Designing a minibinder against an HxlR family regulator

The surface this minibinder covers combines a helical patch with two strands and the loop between them. It belongs to an HxlR family transcriptional regulator from Flavobacterium noncentrifugens.

Target sequence: MESGYLCNMTETKETAPISKAECSGNLRNVIDALYVLNGKWKLPIVLSLVQAPKRFNEIMKDVAGISPKILAQELKHLEQNELVVRKVFATTPVSIIYEASPYSETLKDVLRTLSEWGAGHRKKITGH

Starting binder, 78 residues: SRRIRVNEELIEALTELIMDVLDMDSEELAEIYRRSLRRGFEGVETLEGARRVMRAYIEQLGDHMADDVEAILERFAQ

Modelled complex:
């Protein structure tokens, strides 16, 4: 549960540990972020839509291995969390375009930092 | 060359399939699809014509729905 970066409750006199309230708050915030971003598919879907607006089948091809049922569920969750926008055009046939929302830009620094950490971690574990 | 009866029951069955594919229960979206399907099926009298209409929807939503579309169309074919 506790991490040295988020919740350091050390008793050393040379450090000023964060309060128990701050530690719990930091962990809650991380848990909230993971609730929105967890799983195998949510971030790949968002990254696909950051490249360009796409139709359902185009996202499915871009995010290799995702099933249609899972894609539908993930898009619904991402829309509910305002990371994806669905635009409906009442043409024949109906055209539905999915887009990364303006709000999804708030994830930019988060994704960059995660990418940097992941690359460093992969190098540490695999030597590449 | 096989004939197909185009009626509201066919339109509703196809709409329900599409809404299931999208995992959506929005009545507004369903009505948009019903209207689109009604327009697409105007003047369609053959099973082959119905397949052409539905090919456009399959192209946008994915090939995984193709068998279900065919099963629905066959239910209304003569």
């Amino acid at each position: 549960m506790e991490s040295g970066y988020l919740c350091n409750m050390t008793e050393t006199k040379e450090t000023a540990p964060i309060s128990k309230a701050e530690c719990s708050g930091n962990l809650r915030n991380v848990i909230d972020a993971l609730y929105v971003l967890n799983g195998k598919w949510k971030l790949p879907i968002v990254l696909s839509l950051v490249q360009a607006p796409k139709r359902f089948n185009e996202i499915m091809k871009d995010v290799a291995g995702i099933s249609p049922k899972i894609l539908a569920q993930e898009l619904k969750h991402l829309e509910q969390n305002e990371l994806v926008v669905r635009k409906v055009f009442a043409t024949t046939p109906v055209s539905i375009i999915y887009e990364a929302s303006p709000y999804s830009e708030t994830l930019k620094d988060v994704l960059r930092t995660l990418s940097e950490w992941g690359a460093g971690h992969r190098k540490k574990i695999t030597g590449h | 060359s096989r004939r197909i009866r185009v009626n509201e029951e066919l339109i509703e069955a196809l709409t329900e399939l599409i809404m299931d594919v999208l995992d959506m229960d929005s009545e507004e979206l369903a009505e948009i699809y019903r209207r689109s399907l009604r327009r697409g099926f105007e003047g369609v009298e053959t099973l082959e014509g119905a397949r052409r209409v539905m090919r456009a929807y399959i192209e946008q939503l994915g090939d995984h729905m193709a068998d279900d579309v065919e099963a629905i169309l066959e239910r209304f074919a003569q």

The binder's second helix lies against target V88, I96 and the loop from A90 to V94. Its third helix meets target R55, N57 and P93, and its fourth reaches target P68. All structures and outcomes here come from prediction, with no assay behind them. Each round applies edits to the working design, the best binder so far.

Round 1 tries R39→S/L61→N. Binder R39 hydrogen-bonds to target T92 and the backbone of A90, while L61 grazes target F56, N57 and M60. The pair is predicted to be harmless, but brings no gain and is not kept. S39 only brushes target T92, and binder L22, D23 and M24 pick up contacts. Either the arginine's bonds matter little or these gains offset them.

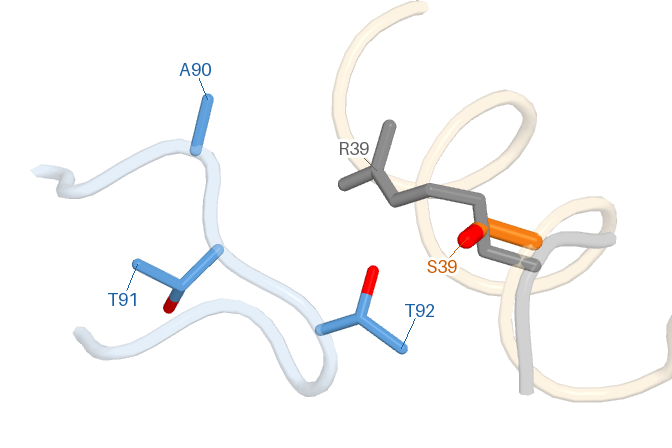
R39→S near target A90, T91 and T92, with the old side chain gray, the new one orange and target residues blue. The close-ups each come from a single predicted structure, whose polar contacts are dashed; some don't hold up in repeat predictions, and the text doesn't count them.

Round 2, Y33→R/Y57→L, replaces two tyrosines: Y33 rests on target V94 and I96, and Y57 on target P93. The variant ranks far lower and cannot be placed reliably on the target. Losing aromatic cover for these nonpolar residues is a plausible cause, though the two edits cannot be separated.

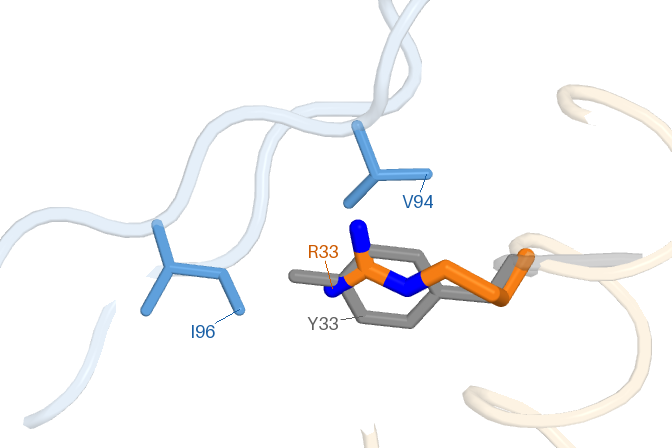
Y33→R beside target V94 and I96.

In round 3 the edits are D23→I/R39→K/G40→N. D23 lightly contacts target A72, Q73 and K76, R39 bonds to the target loop, and G40 just reaches target T92. The calculation strongly disfavors the set and finds no dependable binding arrangement. Since position 39 has already accepted serine, suspicion falls on the lost aspartate or glycine.

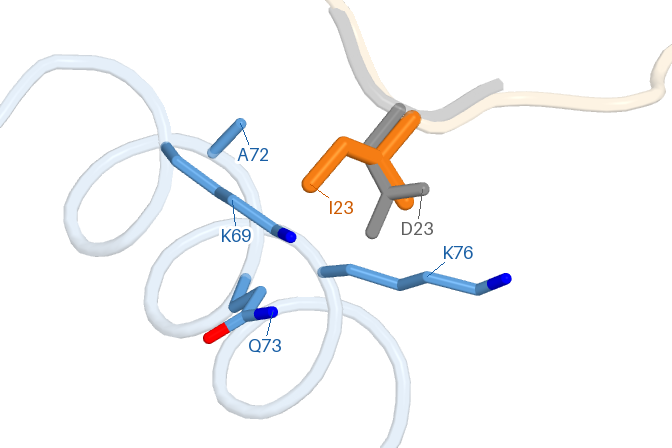
D23→I among target K69, A72, Q73 and K76.

Round 4 makes E59→D/Q60→E. Both old residues form backbone hydrogen bonds with target N57, and Q60 also lies against target R55. This variant ranks higher and becomes the working design. E60 forms a salt bridge with target R55 and contacts P93, while D59 only skims target N57. Pairing an acid with the arginine probably explains the gain, although neither edit is tested alone.

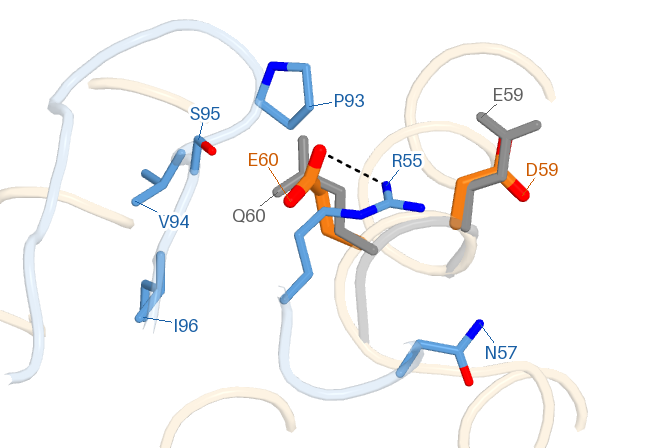
Q60→E/E59→D with target R55, N57 and P93.

Round 5, E12→D/M65→L/E74→R, changes residues that have no consistent contact with the target. The result is predicted to bind better, and all three edits carry forward. The new side chains also stay off the target. The backbone hydrogen bond that appears between binder D23 and target K76 lies elsewhere, so the contacts offer no direct explanation.

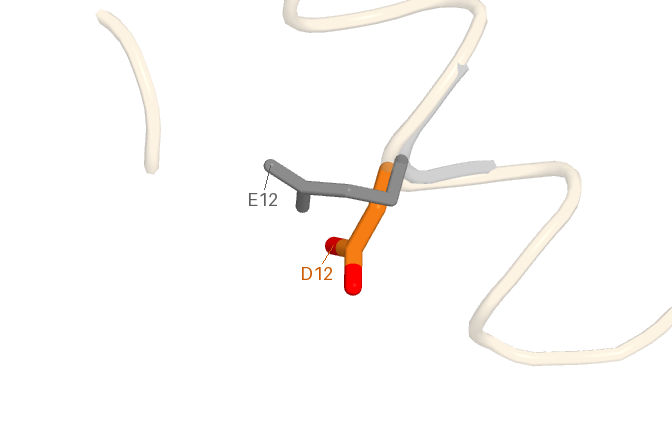
E12→D, with no target residue near enough to draw.

Round 6 tests M24→R/A56→K/E60→V. M24 leans on target R86, A56 and E60 touch target P93, and E60 pairs with target R55. Predicted binding is far worse, with no trustworthy complex to inspect. Valine cannot keep the salt bridge, and added positive charge may be unwelcome near the target's arginines.

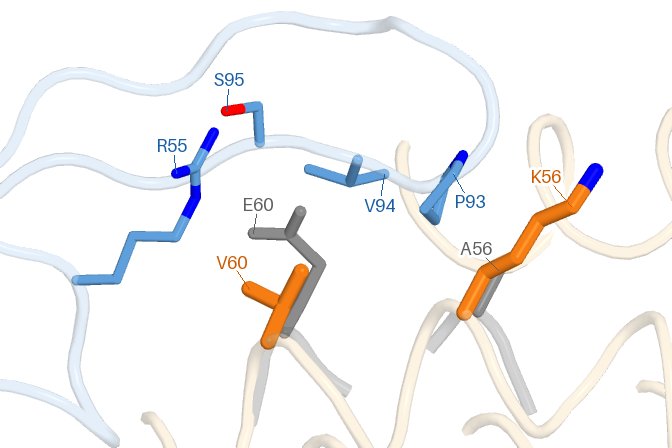
E60→V/A56→K near target R55, P93, V94 and S95.

Round 7 introduces S26→D/R52→E, at positions with no lasting target contact. The rank is essentially unchanged, and the working design stays. D26 gains a salt bridge to target R86, while E52 remains off the interface. An extra charge pair evidently does not guarantee a better design.

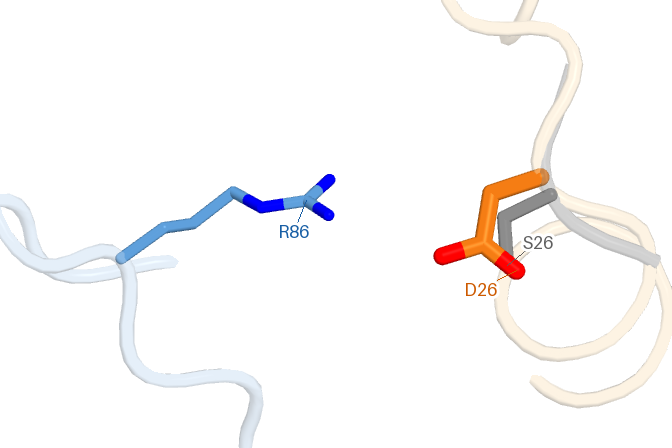
S26→D beside target R86.

Round 8 combines R39→S/G40→E. R39 hydrogen-bonds to target T92, which G40 faintly touches. The pair is predicted to be very harmful. S39 leaves the target, E40 presses against target T92, and binder D23 and E60 lose contacts with target K76 and P93, respectively. Serine is tolerated in round 1, so the likelier problem is a large, charged side chain replacing glycine beside the loop.

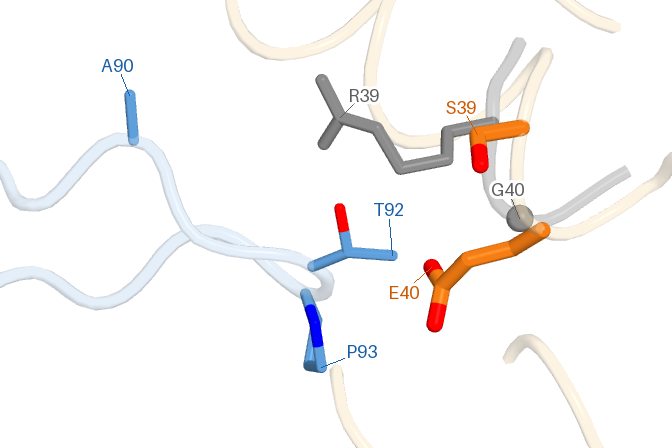
G40→E/R39→S against target A90, T92 and P93.

For round 9 the edits are M24→F/Y33→H. M24 contacts target R86, and Y33 covers target V94 and I96. This design ranks much lower. Both new rings settle on target V88, with H33 also meeting target A90. The change of partners suggests a shifted binder that fits the nonpolar patch less well.

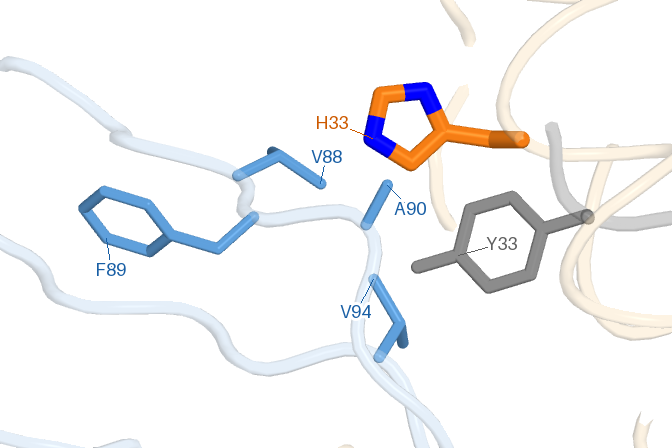
Y33→H near target V88, F89, A90 and V94, with the old binder laid onto the new pose.

Round 10 tries L22→Q/H64→I. L22 sits against target F56 and I96, and H64 against target M60 and P68. The pair is heavily disfavored by the calculation. Q22 makes only glancing contacts, and I64 keeps target P68 but loses M60. A polar amide probably suits the leucine's greasy site poorly, though losing the ring at 64 may also cost.

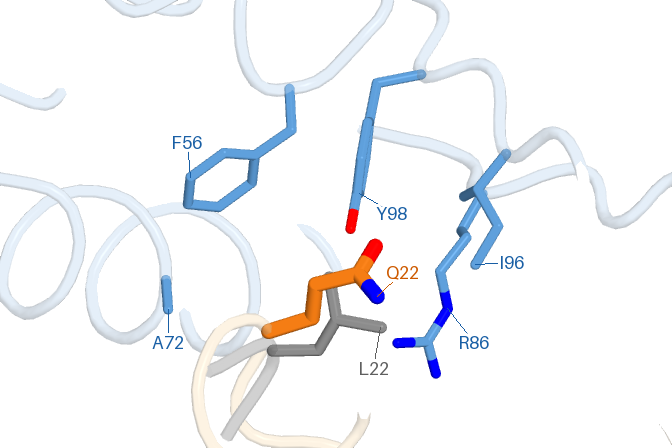
L22→Q among target F56, A72, I96 and Y98.

Round 11, L22→Q/M24→R, replaces the same leucine along with the methionine that rests on target R86. Binding is predicted to be much worse. Q22 hydrogen-bonds to target R86, and R24 forms a salt bridge with target E79 but also sits close to the positive R86. The new polar bonds seem unable to repay the lost nonpolar packing and the repulsion.

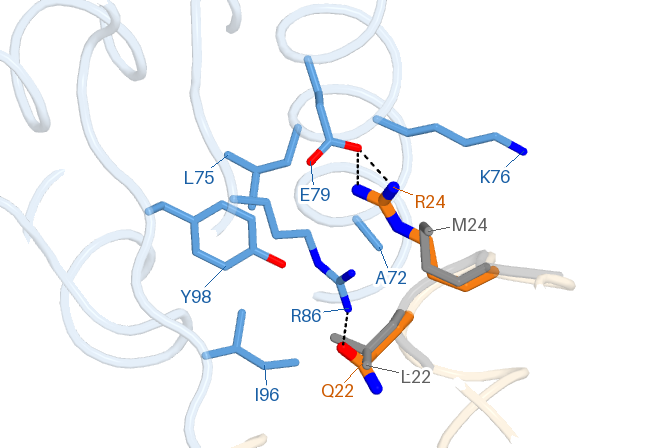
L22→Q/M24→R with target K76, E79, R86 and I96.

Round 12 makes D23→S/D59→F. D23 touches target A72 and has a backbone hydrogen bond with K76, while D59 brushes target R55 and N57. The variant ranks far below the working design. S23 keeps target A72 but loses the K76 bond, and F59 makes a backbone bond with target N57. Removing two acids near positive target residues may be the cost.

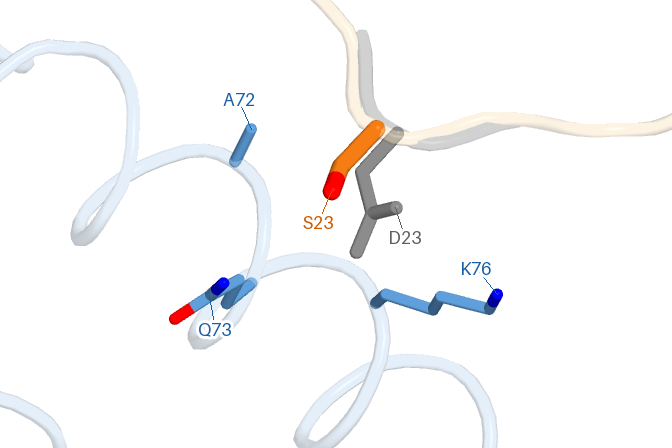
D23→S beside target A72, Q73 and K76.

Round 13 brings S36→Q/Y57→E/E60→D. S36 hydrogen-bonds to target T92 and the T91 backbone, Y57 and E60 lie on target P93, and E60 pairs with target R55. Together the edits are predicted to do great harm. The salt bridge survives, but Q36 loses the backbone bond, D60 no longer reaches the proline, and binder I32 comes off target V88 and V94. The longer glutamine may wedge the helix away, and E57 may be a poor substitute for a ring against the proline.

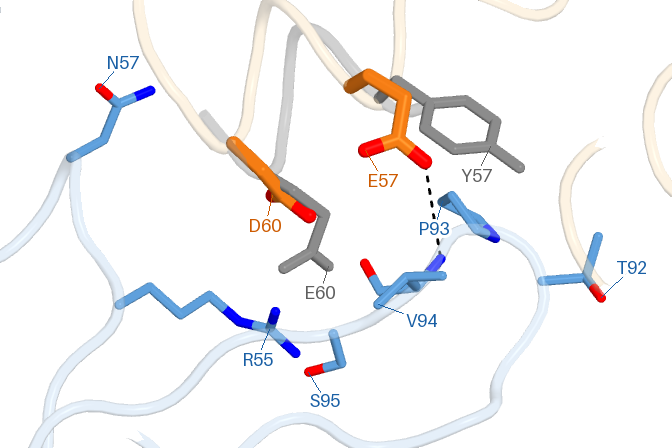
E60→D/Y57→E near target R55, N57 and P93.

Round 14 tests S26→D/H64→Y. S26 has no stable partner, and H64 lies on target M60 and P68. The calculation favors this pair, and both edits join the working design. D26 pairs with target R86, and Y64 keeps the histidine's partners. Binder D20 now pairs with target K69 and V21 meets target F56 and P68, while binder D23 and M24 give up some contacts. Because S26→D brings no gain in round 7, the larger ring may be responsible, alone or with the aspartate.

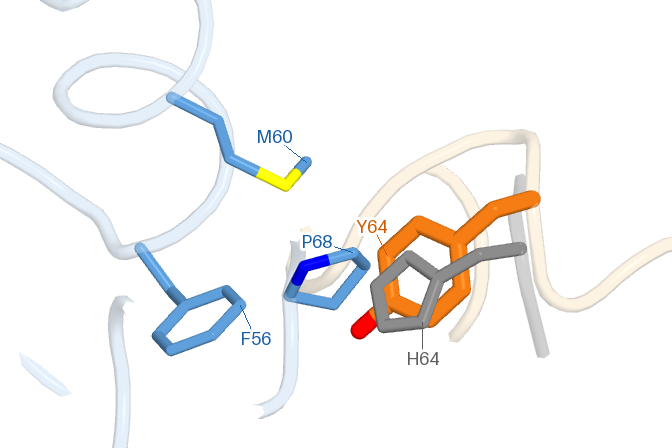
H64→Y against target F56, M60 and P68.

Round 15 is R39→E/A56→R. R39 bonds to target A90 and T92, and A56 touches target P93. Predicted binding stays about level, and neither edit is kept. E39 still bonds to target T92, while R56 keeps the proline contact and bonds to the target T92 backbone. Both positions appear fairly permissive.

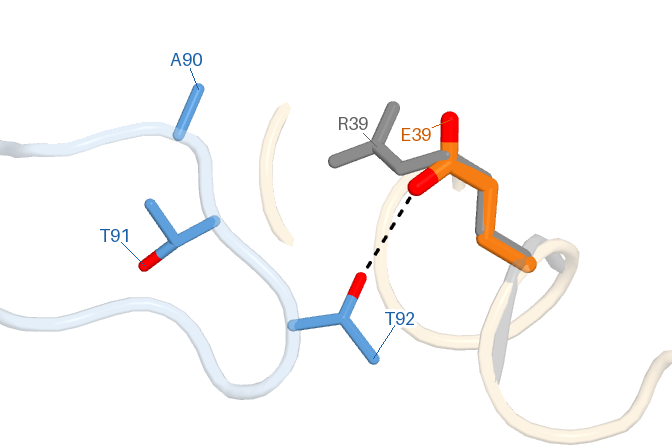
R39→E beside target A90, T91 and T92.

In round 16, Y33→M/L61→Y alters the tyrosine on target V94 and I96 and the leucine on target F56. The design ranks far lower. M33 holds only target V94, and Y61 turns to target I96 and the V94 backbone. Binder D20 and V21 lose their recent contacts. Removing one ring and adding another may tilt the binder away from the helical patch.

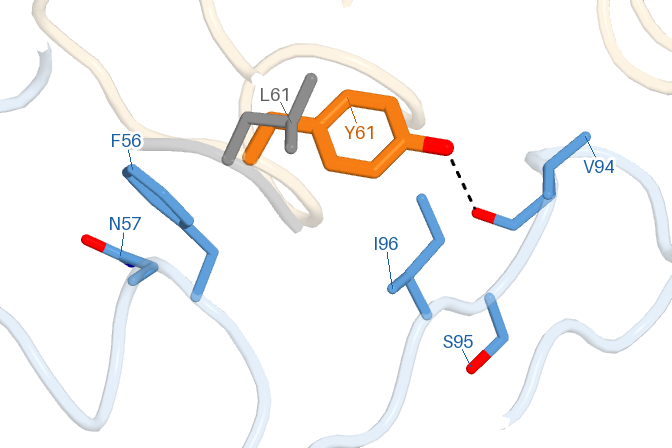
L61→Y among target F56, N57, V94 and I96.

Round 17 tries Y57→D/L61→V, where the old residues cover target P93 and F56, respectively. The variant is predicted to bind far worse, and its placement is uncertain. Position 61 accepts asparagine in round 1, so exchanging the tyrosine for a small acid is the stronger suspect.

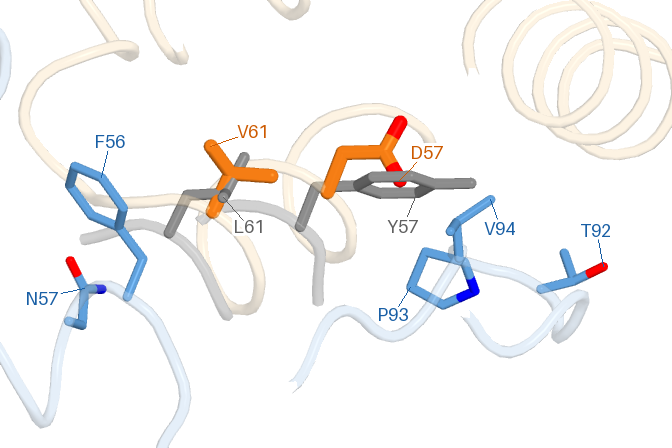
L61→V/Y57→D near target F56, N57 and P93.

Round 18 combines D23→K/I32→L/E60→Q. D23 now forms a salt bridge with target K76, I32 fits against target V88, A90 and V94, and E60 pairs with target R55. The set is strongly disfavored by the calculation. K23 lies near the like charge of target K69, L32 only grazes the isoleucine's partners, and Q60 loses the salt bridge. Poorer charge matching and looser packing probably both contribute.

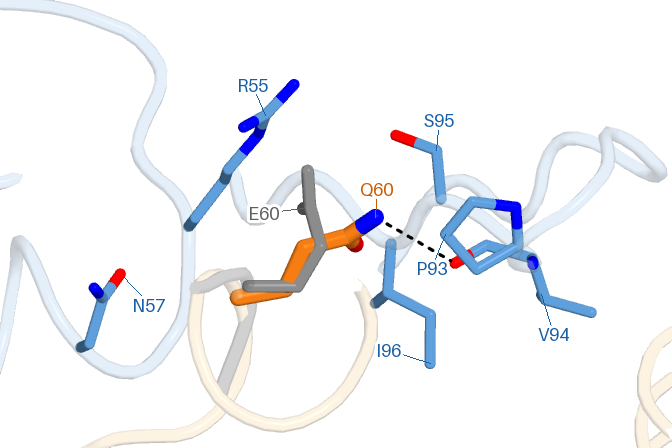
E60→Q with target R55, N57 and P93.

Round 19 makes D20→E/S36→K. D20 pairs with target K69, and S36 bonds to the backbone of target T91. The variant ranks much lower, and no convincing complex emerges. As with glutamine earlier, a long side chain at 36 may not fit against the loop, though the longer acid at 20 could share the blame.

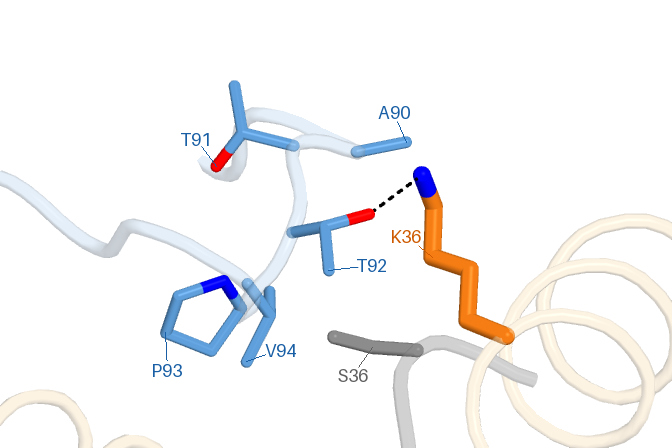
S36→K beside the target loop from A90 to V94.

The best design overall is the one from round 14, which ranks far higher than the start and has a confidently predicted interface. It carries E12→D/S26→D/E59→D/Q60→E/H64→Y/M65→L/E74→R.

Final sequence: SRRIRVNEELIDALTELIMDVLDMDDEELAEIYRRSLRRGFEGVETLEGARRVMRAYIDELGDYLADDVEAILRRFAQ

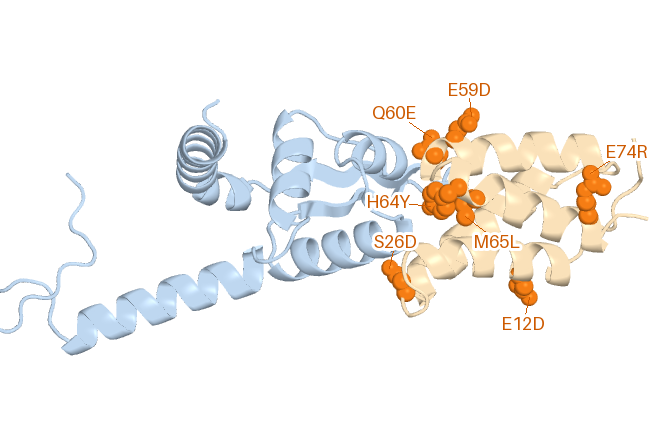
The whole final complex, with the target pale blue, the binder pale orange and side chains that differ from the start as orange spheres.

Because the edits come in groups, the needs of single positions are inferences. The predictions favor a nonpolar center: binder L22 on target F56, binder L29, I32 and Y33 across target V88, V94 and I96, and tyrosines at 57 and 64 against target P93 and the target's M60 and P68 patch, respectively. Around that center they favor acids facing the target's positive residues, most clearly glutamate at 60 for target R55, with aspartates at 20, 23 and 26 meeting target K69, K76 and R86. Beside the target loop they favor small residues, serine at 36 and glycine at 40, while binder positions 39 and 56 allow more variety. The changes to avoid are replacing the tyrosines at 33 and 57, making 22 polar, enlarging 36 or 40, and placing positive charge at 23 or 24.